Substitutions in a minibinder against a PIG-L family deacetylase

The target was a PIG-L family deacetylase from the TACK group, or possibly one domain of it.

Target sequence: MDLSRVLVFVAHPDDEVIGCGGTIRKAVKQGGKVRVVVFNPGGKSVAETTDEAVGQATRLSELDRVSDFLGFDHESWNIAEISNRREVVRKVVSEIRSFKPTMILTHSPGDRHHLHAEVSSVVSEATWHATQLYYLDLGQPWTPSAIYYFEVWDLFLQPSAIVNISDYMDDKVAAMKLYASQVEVFPYILDYLRALGKVRGLPMGFSYGEAFMRSQALTETG

Starting binder: QPFSLDDFREIFEALLALLEFLQDQFERAPHDDEDRERFARQLQRQAQLFQSQRDSPRFGGRDEEFRELADEYLDFLERFFKRFGIDFFDFR

Folding the sequences together gives this model.
């Protein structure tokens, strides 16, 4: 995987840490650039608050702290559901053409959360469009090397790639702790991240890994 | 490289934490038959991953503590999956 320019699309703040937090930190430590685009900063997932605006501010503040800690740029789009697919697709095309990623990371299309699956679908479609000689108002065509799906709630039986994150596992956990509102709601999340890291790394001969599945979206443009 | 007993204990405890986390996520969210099927597939994948760790050549099958720990977690997984109507060993 070429980690020199990594563009990450996630549904909610924390999905980037759960799915690829170690890979993000590795890319940054190797002198790569990482940008994370969040579709929905949320507000309903903050425990016991009924004020969505306060919940959203909490999640955005956590995202800012995580971005400083791991070393990525970020943007939030306030898209809780994809009601105008065409406009969201064009927005993703613009992001790809502007950032010029070597690698795109996003949710698995088989993920159980509806917005995760929709983000996956839109990103795959938009990446194909980004390679084409149209939508020139959105910038010049750009072809990333690949799209990879990460694991949030959908675990791969035969991942296409496993990234060695052994030197970055502690940073991944520390970043997840900065999502304090989420750790409060999901007290087992930190144990989950360490365990999945070991399950992915130990068979490969290293302490911790992150697993990915290569998208077929770019290989089907024939 | 053989797994240490601490590595196995940590992996198995974390896989159990994963199952509890996935159960909690499933029980909190609204779901339909499609969501139930996706959850069943996730449980199936977890059972397969656990089985592959137990059957790994790196697993210390000679050590009584390894065997006892593995049996305990397999029994727990079987009871846990049975709660959702999934036979743990049907995936073999």
């Amino acid at each position: 995987m070429d980690l020199s320019r990594v563009l990450v699309f996630v549904a909610h703040p924390d999905d980037e840490v759960i799915g690829c937090g170690g890979t993000i930190r590795k890319a940054v430590k190797q002198g790569g650039k990482v940008r994370v685009v969040v579709f929905n900063p949320g507000g309903k997932s903050v425990a016991e608050t009924t004020d969505e605006a306060v919940g959203q501010a909490t999640r955005l503040s956590e995202l800012d702290r995580v971005s400083d800690f791991l070393g990525f740029d970020h943007e939030s789009w306030n898209i809780a559901e994809i009601s105008n697919r065409r406009e969201v697709v064009r927005k993703v095309v613009s992001e790809i053409r502007s950032f010029k990623p070597t690698m795109i990371l996003t949710h698995s299309p088989g993920d159980r959360h509806h917005l995760h699956a929709e983000v996956s679908s839109v990103v795959s479609e938009a990446t194909w469009h980004a390679t084409q000689l149209y939508y020139l108002d959105l910038g010049q065509p750009w072809t990333p090397s690949a799209i990879y799906y990460f694991e949030v709630w959908d675990l791969f039986l035969q991942p296409s790639a496993i990234v060695n994150i052994s030197d970055y596992m502690d940073d991944k956990v520390a970043a997840m702790k900065l999502y304090a509102s989420q750790v409060e709601v999901f007290p087992y999340i930190l144990d989950y991240l360490r365990a999945l890291g070991k399950v992915r790394g130990l068979p490969m001969g290293f302490s911790y890994g992150e697993a990915f599945m290569r998208s077929q979206a770019l290989t089907e443009t024939g | 490289q053989p797994f240490s007993l601490d590595d196995f204990r940590e992996i198995f405890e974390a896989l159990l934490a994963l199952l509890e986390f996935l159960q909690d996520q499933f029980e909190r969210a609204p779901h339909d038959d499609e969501d139930r099927e996706r959850f069943a597939r996730q449980l199936q994948r977890q059972a397969q991953l656990f089985q592959s760790q137990r059957d790994s050549p790196r697993f210390g099958g000679r050590d009584e503590e390894f065997r006892e720990l593995a049996d305990e977690y397999l029994d727990f997984l079987e009871r846990f999956f049975k709660r959702f109507g999934i036979d743990f060993f049907d995936f073999r």

All structures and binding outcomes here were computed predictions, and none was measured in an assay.

Trial 1. F26Q replaced a phenylalanine in the binder's first helix. The starting design, which served as the first template, could not be placed reliably on the target, so Phe26 had no known partners. Relative to the template, predicted binding deteriorated. The variant also lacked a reliable placement, leaving no contacts to explain the result.

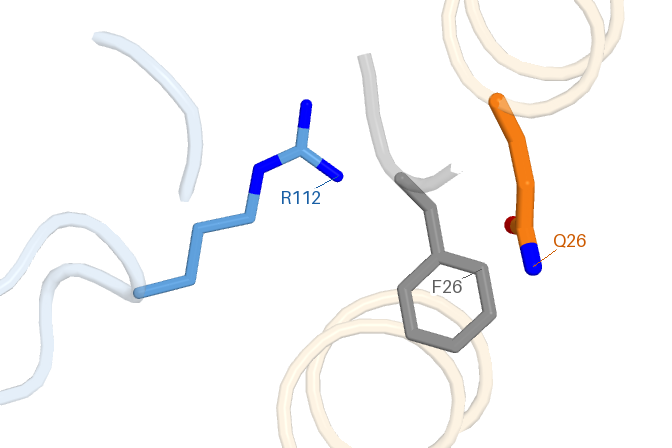
F26Q near target Arg112, with the old side chain gray, the new one orange and target residues blue. Each close-up shows one of several predicted models, with close polar atoms joined by dashes; the description keeps to bonds found in a majority of the models.

Trial 2. R45D reversed a charge in the binder's second helix, where Arg45 had no dependable contacts. The variant was expected to bind more weakly than the template. Its position on the target remained uncertain, and so did the cause.

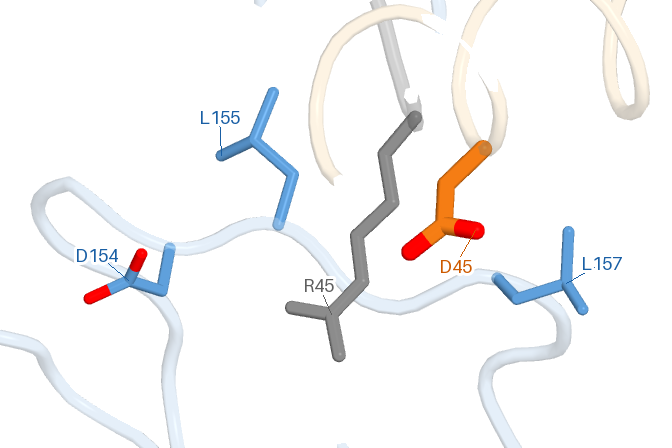
R45D with target Asp154, Leu155 and Leu157.

Trial 3. A14Y put a large ring in place of Ala14, a first-helix residue with no established partners. Predicted affinity went down. Again, there was no trustworthy complex to interpret.

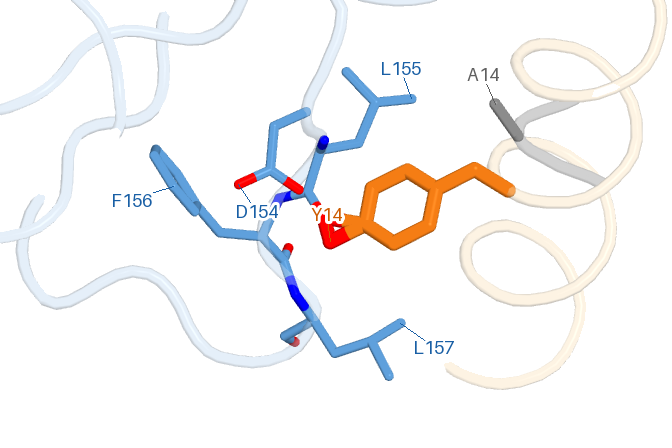
A14Y with target Asp154 to Leu157, the old binder overlaid on the new pose.

Trial 4. Q53M replaced Gln53 in the second helix, whose contacts were likewise unknown. Modelled binding improved, and the variant became the template. The binder now docked credibly, with Met53 against target Val199. A nonpolar side chain probably suited this greasy spot better than an amide did.

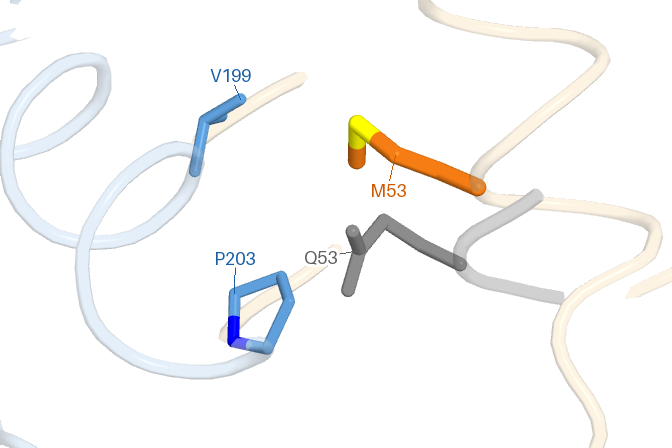
Q53M with target Val199 and Pro203.

Trial 5. Q1I+L18F+Q25W changed the binder's N-terminus and first helix. Gln1 had grazed target Leu202, Gln25 had grazed target Arg112, and Leu18 had packed against target Trp153, Phe186 and Tyr192. The variant was predicted to bind far more weakly than the template. Reliable docking was lost. Crowding at position 18 was a plausible cause, but no substitution was tested alone.

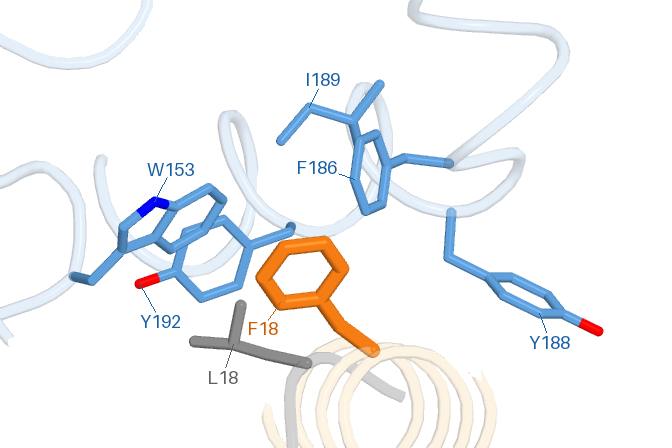
L18F with target Trp153, Phe186, Tyr188, Ile189 and Tyr192.

Trial 6. F3L+L22Y+R58F altered the first helix and two loop positions. Phe3 had rested on target Leu202, Arg58 had brushed that same residue, and Leu22 had lain against target Trp153. Computed affinity rose, and all three substitutions entered the template. Leu3 and Phe58 met target Pro203, while Tyr22 met target Tyr192. The wider interface shifted too: binder Glu10, Ile11 and Asp24 reached target Leu202, Pro203 and Tyr188, respectively, as binder Phe21 and Gln42 lost some packing. Better coverage around target Pro203 may have helped, though no single change could be credited.

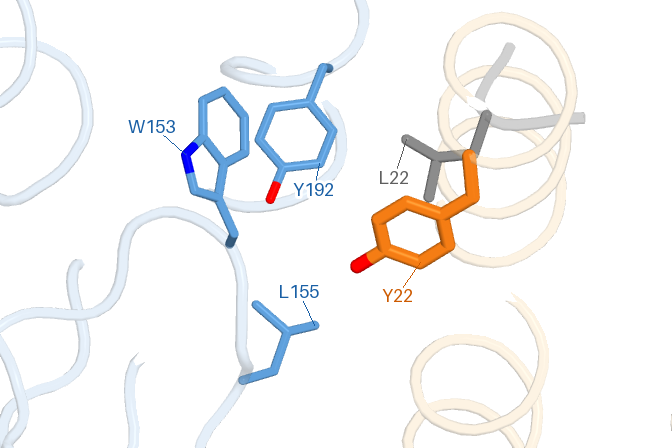
L22Y with target Trp153, Leu155 and Tyr192, the old binder overlaid on the new pose.

Trial 7. R45S shortened Arg45, which in this template lay against target Leu157. Predicted binding deteriorated. Ser45 only skimmed target Leu155, and binder Glu10 left target Leu202, although binder Leu49 gained contact with target Val199. Serine was probably too short to cover this target loop.

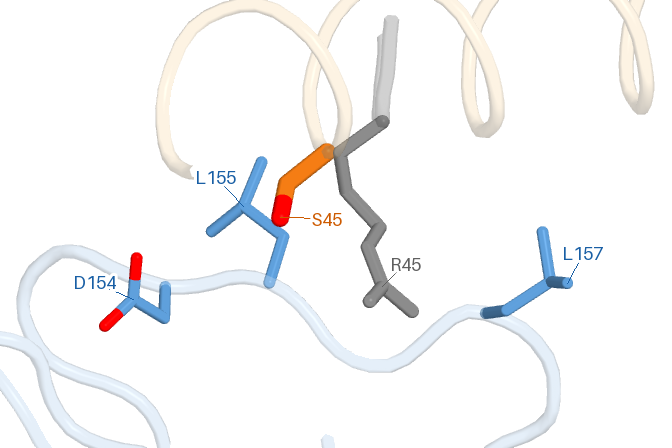
R45S with target Asp154, Leu155 and Leu157.

Trial 8. D24E lengthened first-helix Asp24, which sat against target Tyr188, while keeping its charge. The variant was expected to bind less well than the template. Glu24 touched the same ring, so the contacts did not explain the decline.

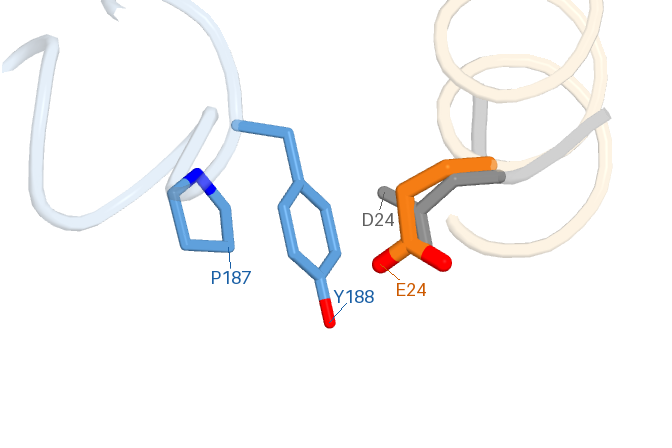
D24E with target Pro187 and Tyr188.

Trial 9. M53F replaced Met53, by now only in light contact with target Val199 and Pro203. Predicted affinity went up, and Phe53 was carried forward. It packed against target Pro203. Aromatic faces often pair well with proline rings, and the rigid phenylalanine probably fitted more snugly than flexible methionine.

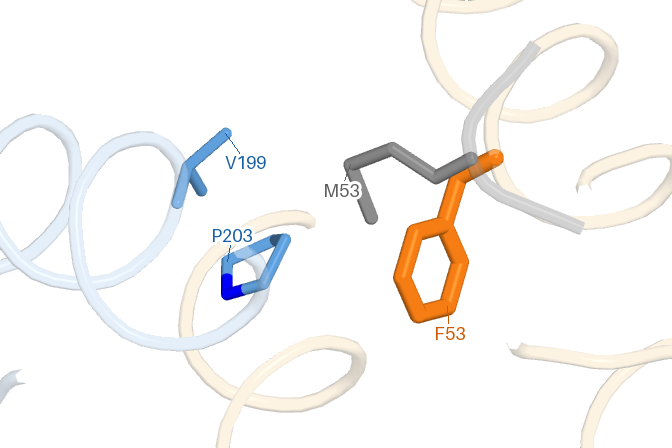
M53F with target Val199 and Pro203.

Trial 10. Q42N shortened second-helix Gln42, which had just reached target Trp153. Relative to the template, modelled binding worsened. Asn42 and binder Tyr22 both gained hydrogen bonds to the backbone of target Trp153, but binder Arg45 lost its bond to the backbone of target Leu155 and its packing on target Leu157. The new bonds apparently did not repay that loss.

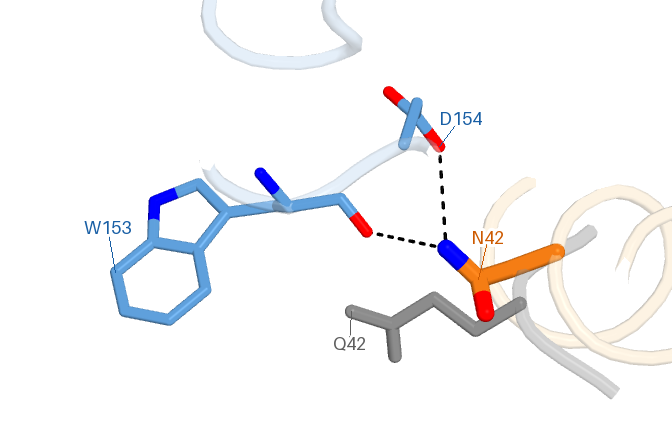
Q42N with target Trp153 and Asp154.

Trial 11. F21Y added a hydroxyl to first-helix Phe21, which nestled among target Trp153, Tyr188, Ile189 and Tyr192. The variant was predicted to show far weaker binding than the template. It no longer docked reliably. The largely nonpolar pocket may have offered the hydroxyl neither room nor a hydrogen-bond partner.

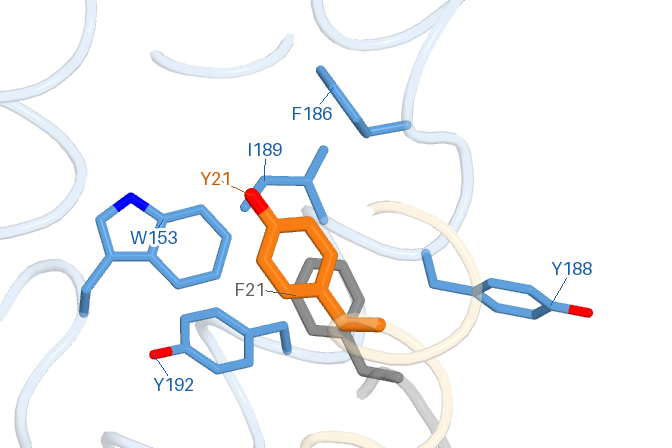
F21Y with target Trp153, Phe186, Tyr188, Ile189 and Tyr192.

Trial 12. F21P exchanged the same phenylalanine, with its contacts in that pocket, for proline. Computed affinity fell, though less steeply than with tyrosine. Pro21 reached only target Tyr188, binder Tyr22 left target Tyr192, and binder Arg41 moved off target Arg112. Proline probably underfilled the pocket and may have bent the helix.

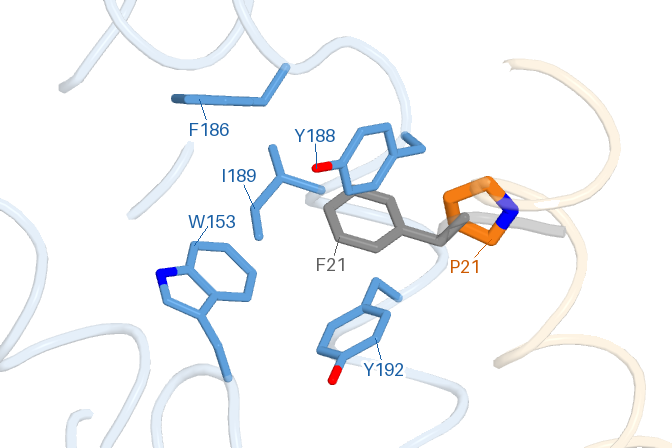
F21P with target Trp153, Phe186, Tyr188, Ile189 and Tyr192.

Trial 13. R45Y replaced Arg45, which hydrogen-bonded to the backbone of target Leu155 and lay along target Leu157. Predicted binding declined relative to the template. Tyr45 kept the packing but not the bond, and binder Arg41 lost its packing on target Arg112. Together with the aspartate and serine results, this suggested a preference for a long, positively charged side chain.

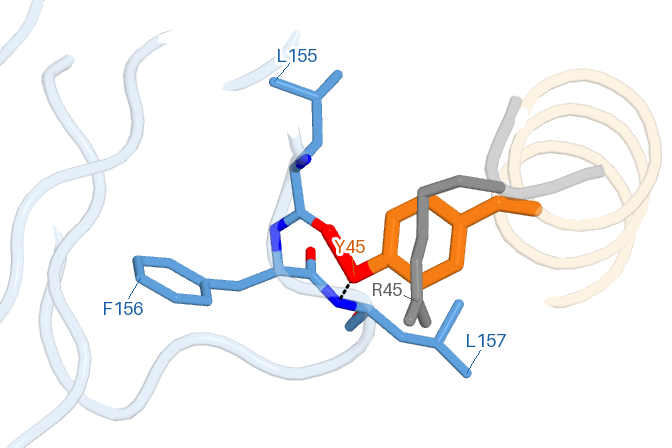
R45Y with target Leu155, Phe156 and Leu157.

Trial 14. D24I removed the charge from Asp24, still resting on target Tyr188. The variant was expected to bind more strongly than the template, and replaced it. Ile24 covered the same ring. Binder Phe21 regained target Phe186, while binder Gln25 and Arg28 bonded to the backbones of target Pro187 and Val185, respectively. Hydrocarbon probably suited the aromatic surface better than either acid had, letting the helix settle.

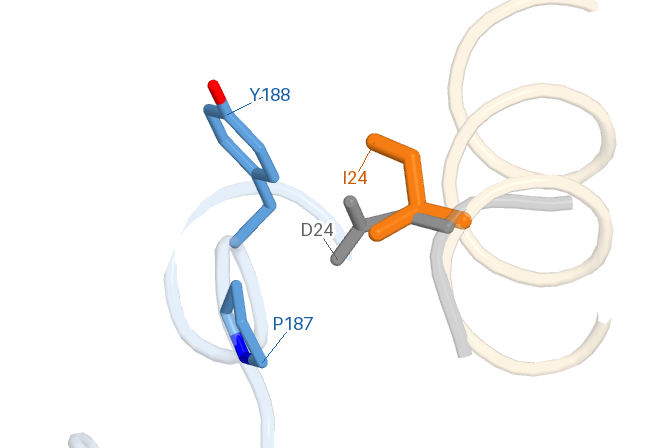
D24I with target Pro187 and Tyr188.

Trial 15. A14S+A17T+R38F+R45K changed both helices. Ala14 had contacted target Ala195 and Lys198, Ala17 had grazed target Ala195, Arg38 had lacked a steady partner, and Arg45 had held target Leu155 and Leu157. Predicted affinity rose, and the whole set joined the template. Ser14 stayed on target Ala195, and Thr17 touched target Asp191 and Ala195. Phe38 spread across target Asp111, Arg112, Trp153 and Asp154. Lys45 kept the arginine's contacts and added a salt bridge to target Asp154.

Elsewhere, binder Tyr22 gained hydrogen bonds to target Tyr192 and the Trp153 backbone, and binder Arg41 no longer sat near the like charge of target Arg112. The contacts just gained by binder Phe21 and Gln25 lapsed. New packing and better charge pairing were plausible contributors, but their shares could not be separated.

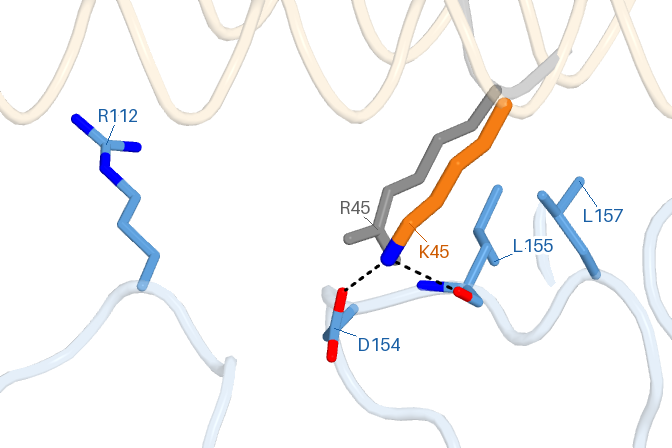
R45K with target Arg112, Asp154, Leu155 and Leu157.

Trial 16. E20L replaced first-helix Glu20, which had no consistent contact with the target. Modelled binding remained about the same, and the template was retained. Leu20 found no partner either, which probably explained the lack of effect despite some reshuffling of other contacts.

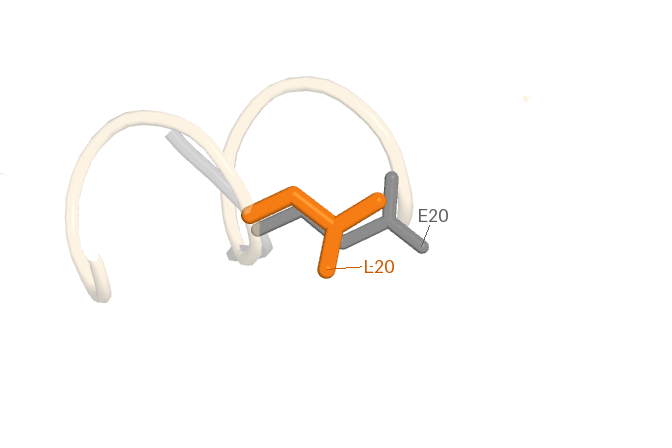
E20L, with no target residue close enough to be drawn.

Trial 17. I11R+Q48M+L49K changed Ile11, which covered target Leu202 and Pro203; Gln48, which lay on target Leu157; and Leu49, which skimmed target Leu157, Val199 and Arg200. The variant was predicted to bind far more weakly than the template. Arg11 kept target Pro203 and bonded to the backbone of target Val199, Met48 had no steady partner, and Lys49 made only glancing contacts. Binder Leu15 and Phe53 lost their hold on target Val199 and Pro203, respectively. Adding positive charges beside this nonpolar patch may have been costly, but the substitutions were not separated.

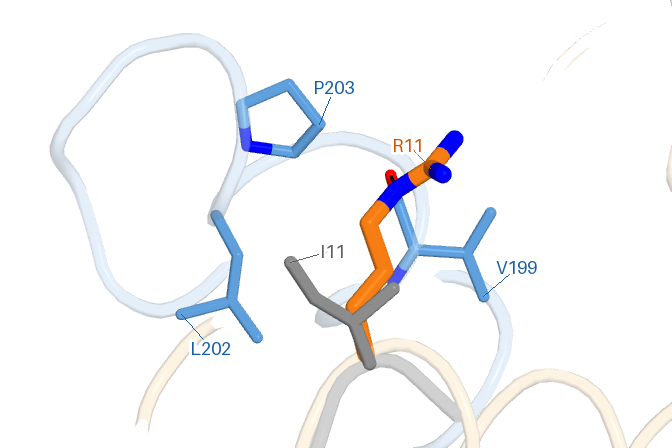
I11R with target Val199, Leu202 and Pro203.

The best design was that of trial 15, with a confidently modelled interface and far better predicted binding than the start. It carried F3L+A14S+A17T+L22Y+D24I+R38F+R45K+Q53F+R58F.

Final binder: QPLSLDDFREIFESLLTLLEFYQIQFERAPHDDEDREFFARQLQKQAQLFQSFRDSPFFGGRDEEFRELADEYLDFLERFFKRFGIDFFDFR

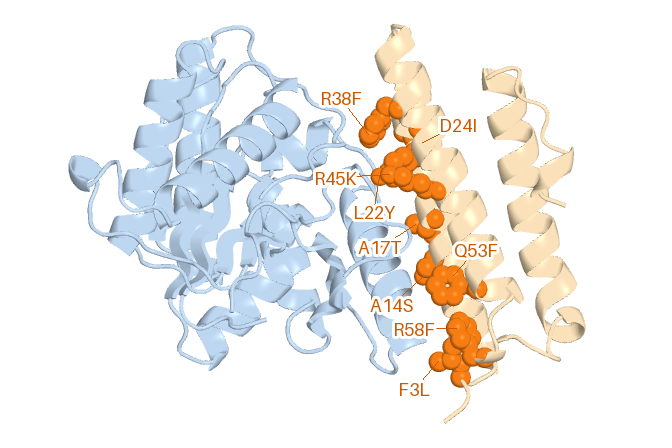
The final complex, with the target pale blue, the binder pale orange and side chains that differ from the start as orange spheres.

Overall, the predictions favored nonpolar cover for the target's aromatic and helical surfaces. Single substitutions supported phenylalanine at binder position 21, in the pocket of target Trp153, Tyr188, Ile189 and Tyr192; isoleucine at 24, on target Tyr188; and phenylalanine at 53, on target Pro203. Binder Ile11, Leu15 and Leu18 extended this cover along the target helix from Tyr192 to Pro203, with small Ser14 and Thr17 over target Ala195, though their individual contributions were not isolated.

Along the target loop from Trp153 to Leu157, the models favored a mix of packing and polar contacts: aromatic binder Tyr22 and Phe38, glutamine at 42, and lysine or arginine at 45. At the edges, binder Glu10 and Asp35 formed salt bridges with target Lys198 and Arg112, respectively.

The predictions argued against tyrosine or proline at binder position 21, acids at 24, asparagine at 42, and short or aromatic residues at 45. More tentatively, they discouraged extra bulk at 18 and positive charge at 11 and 49.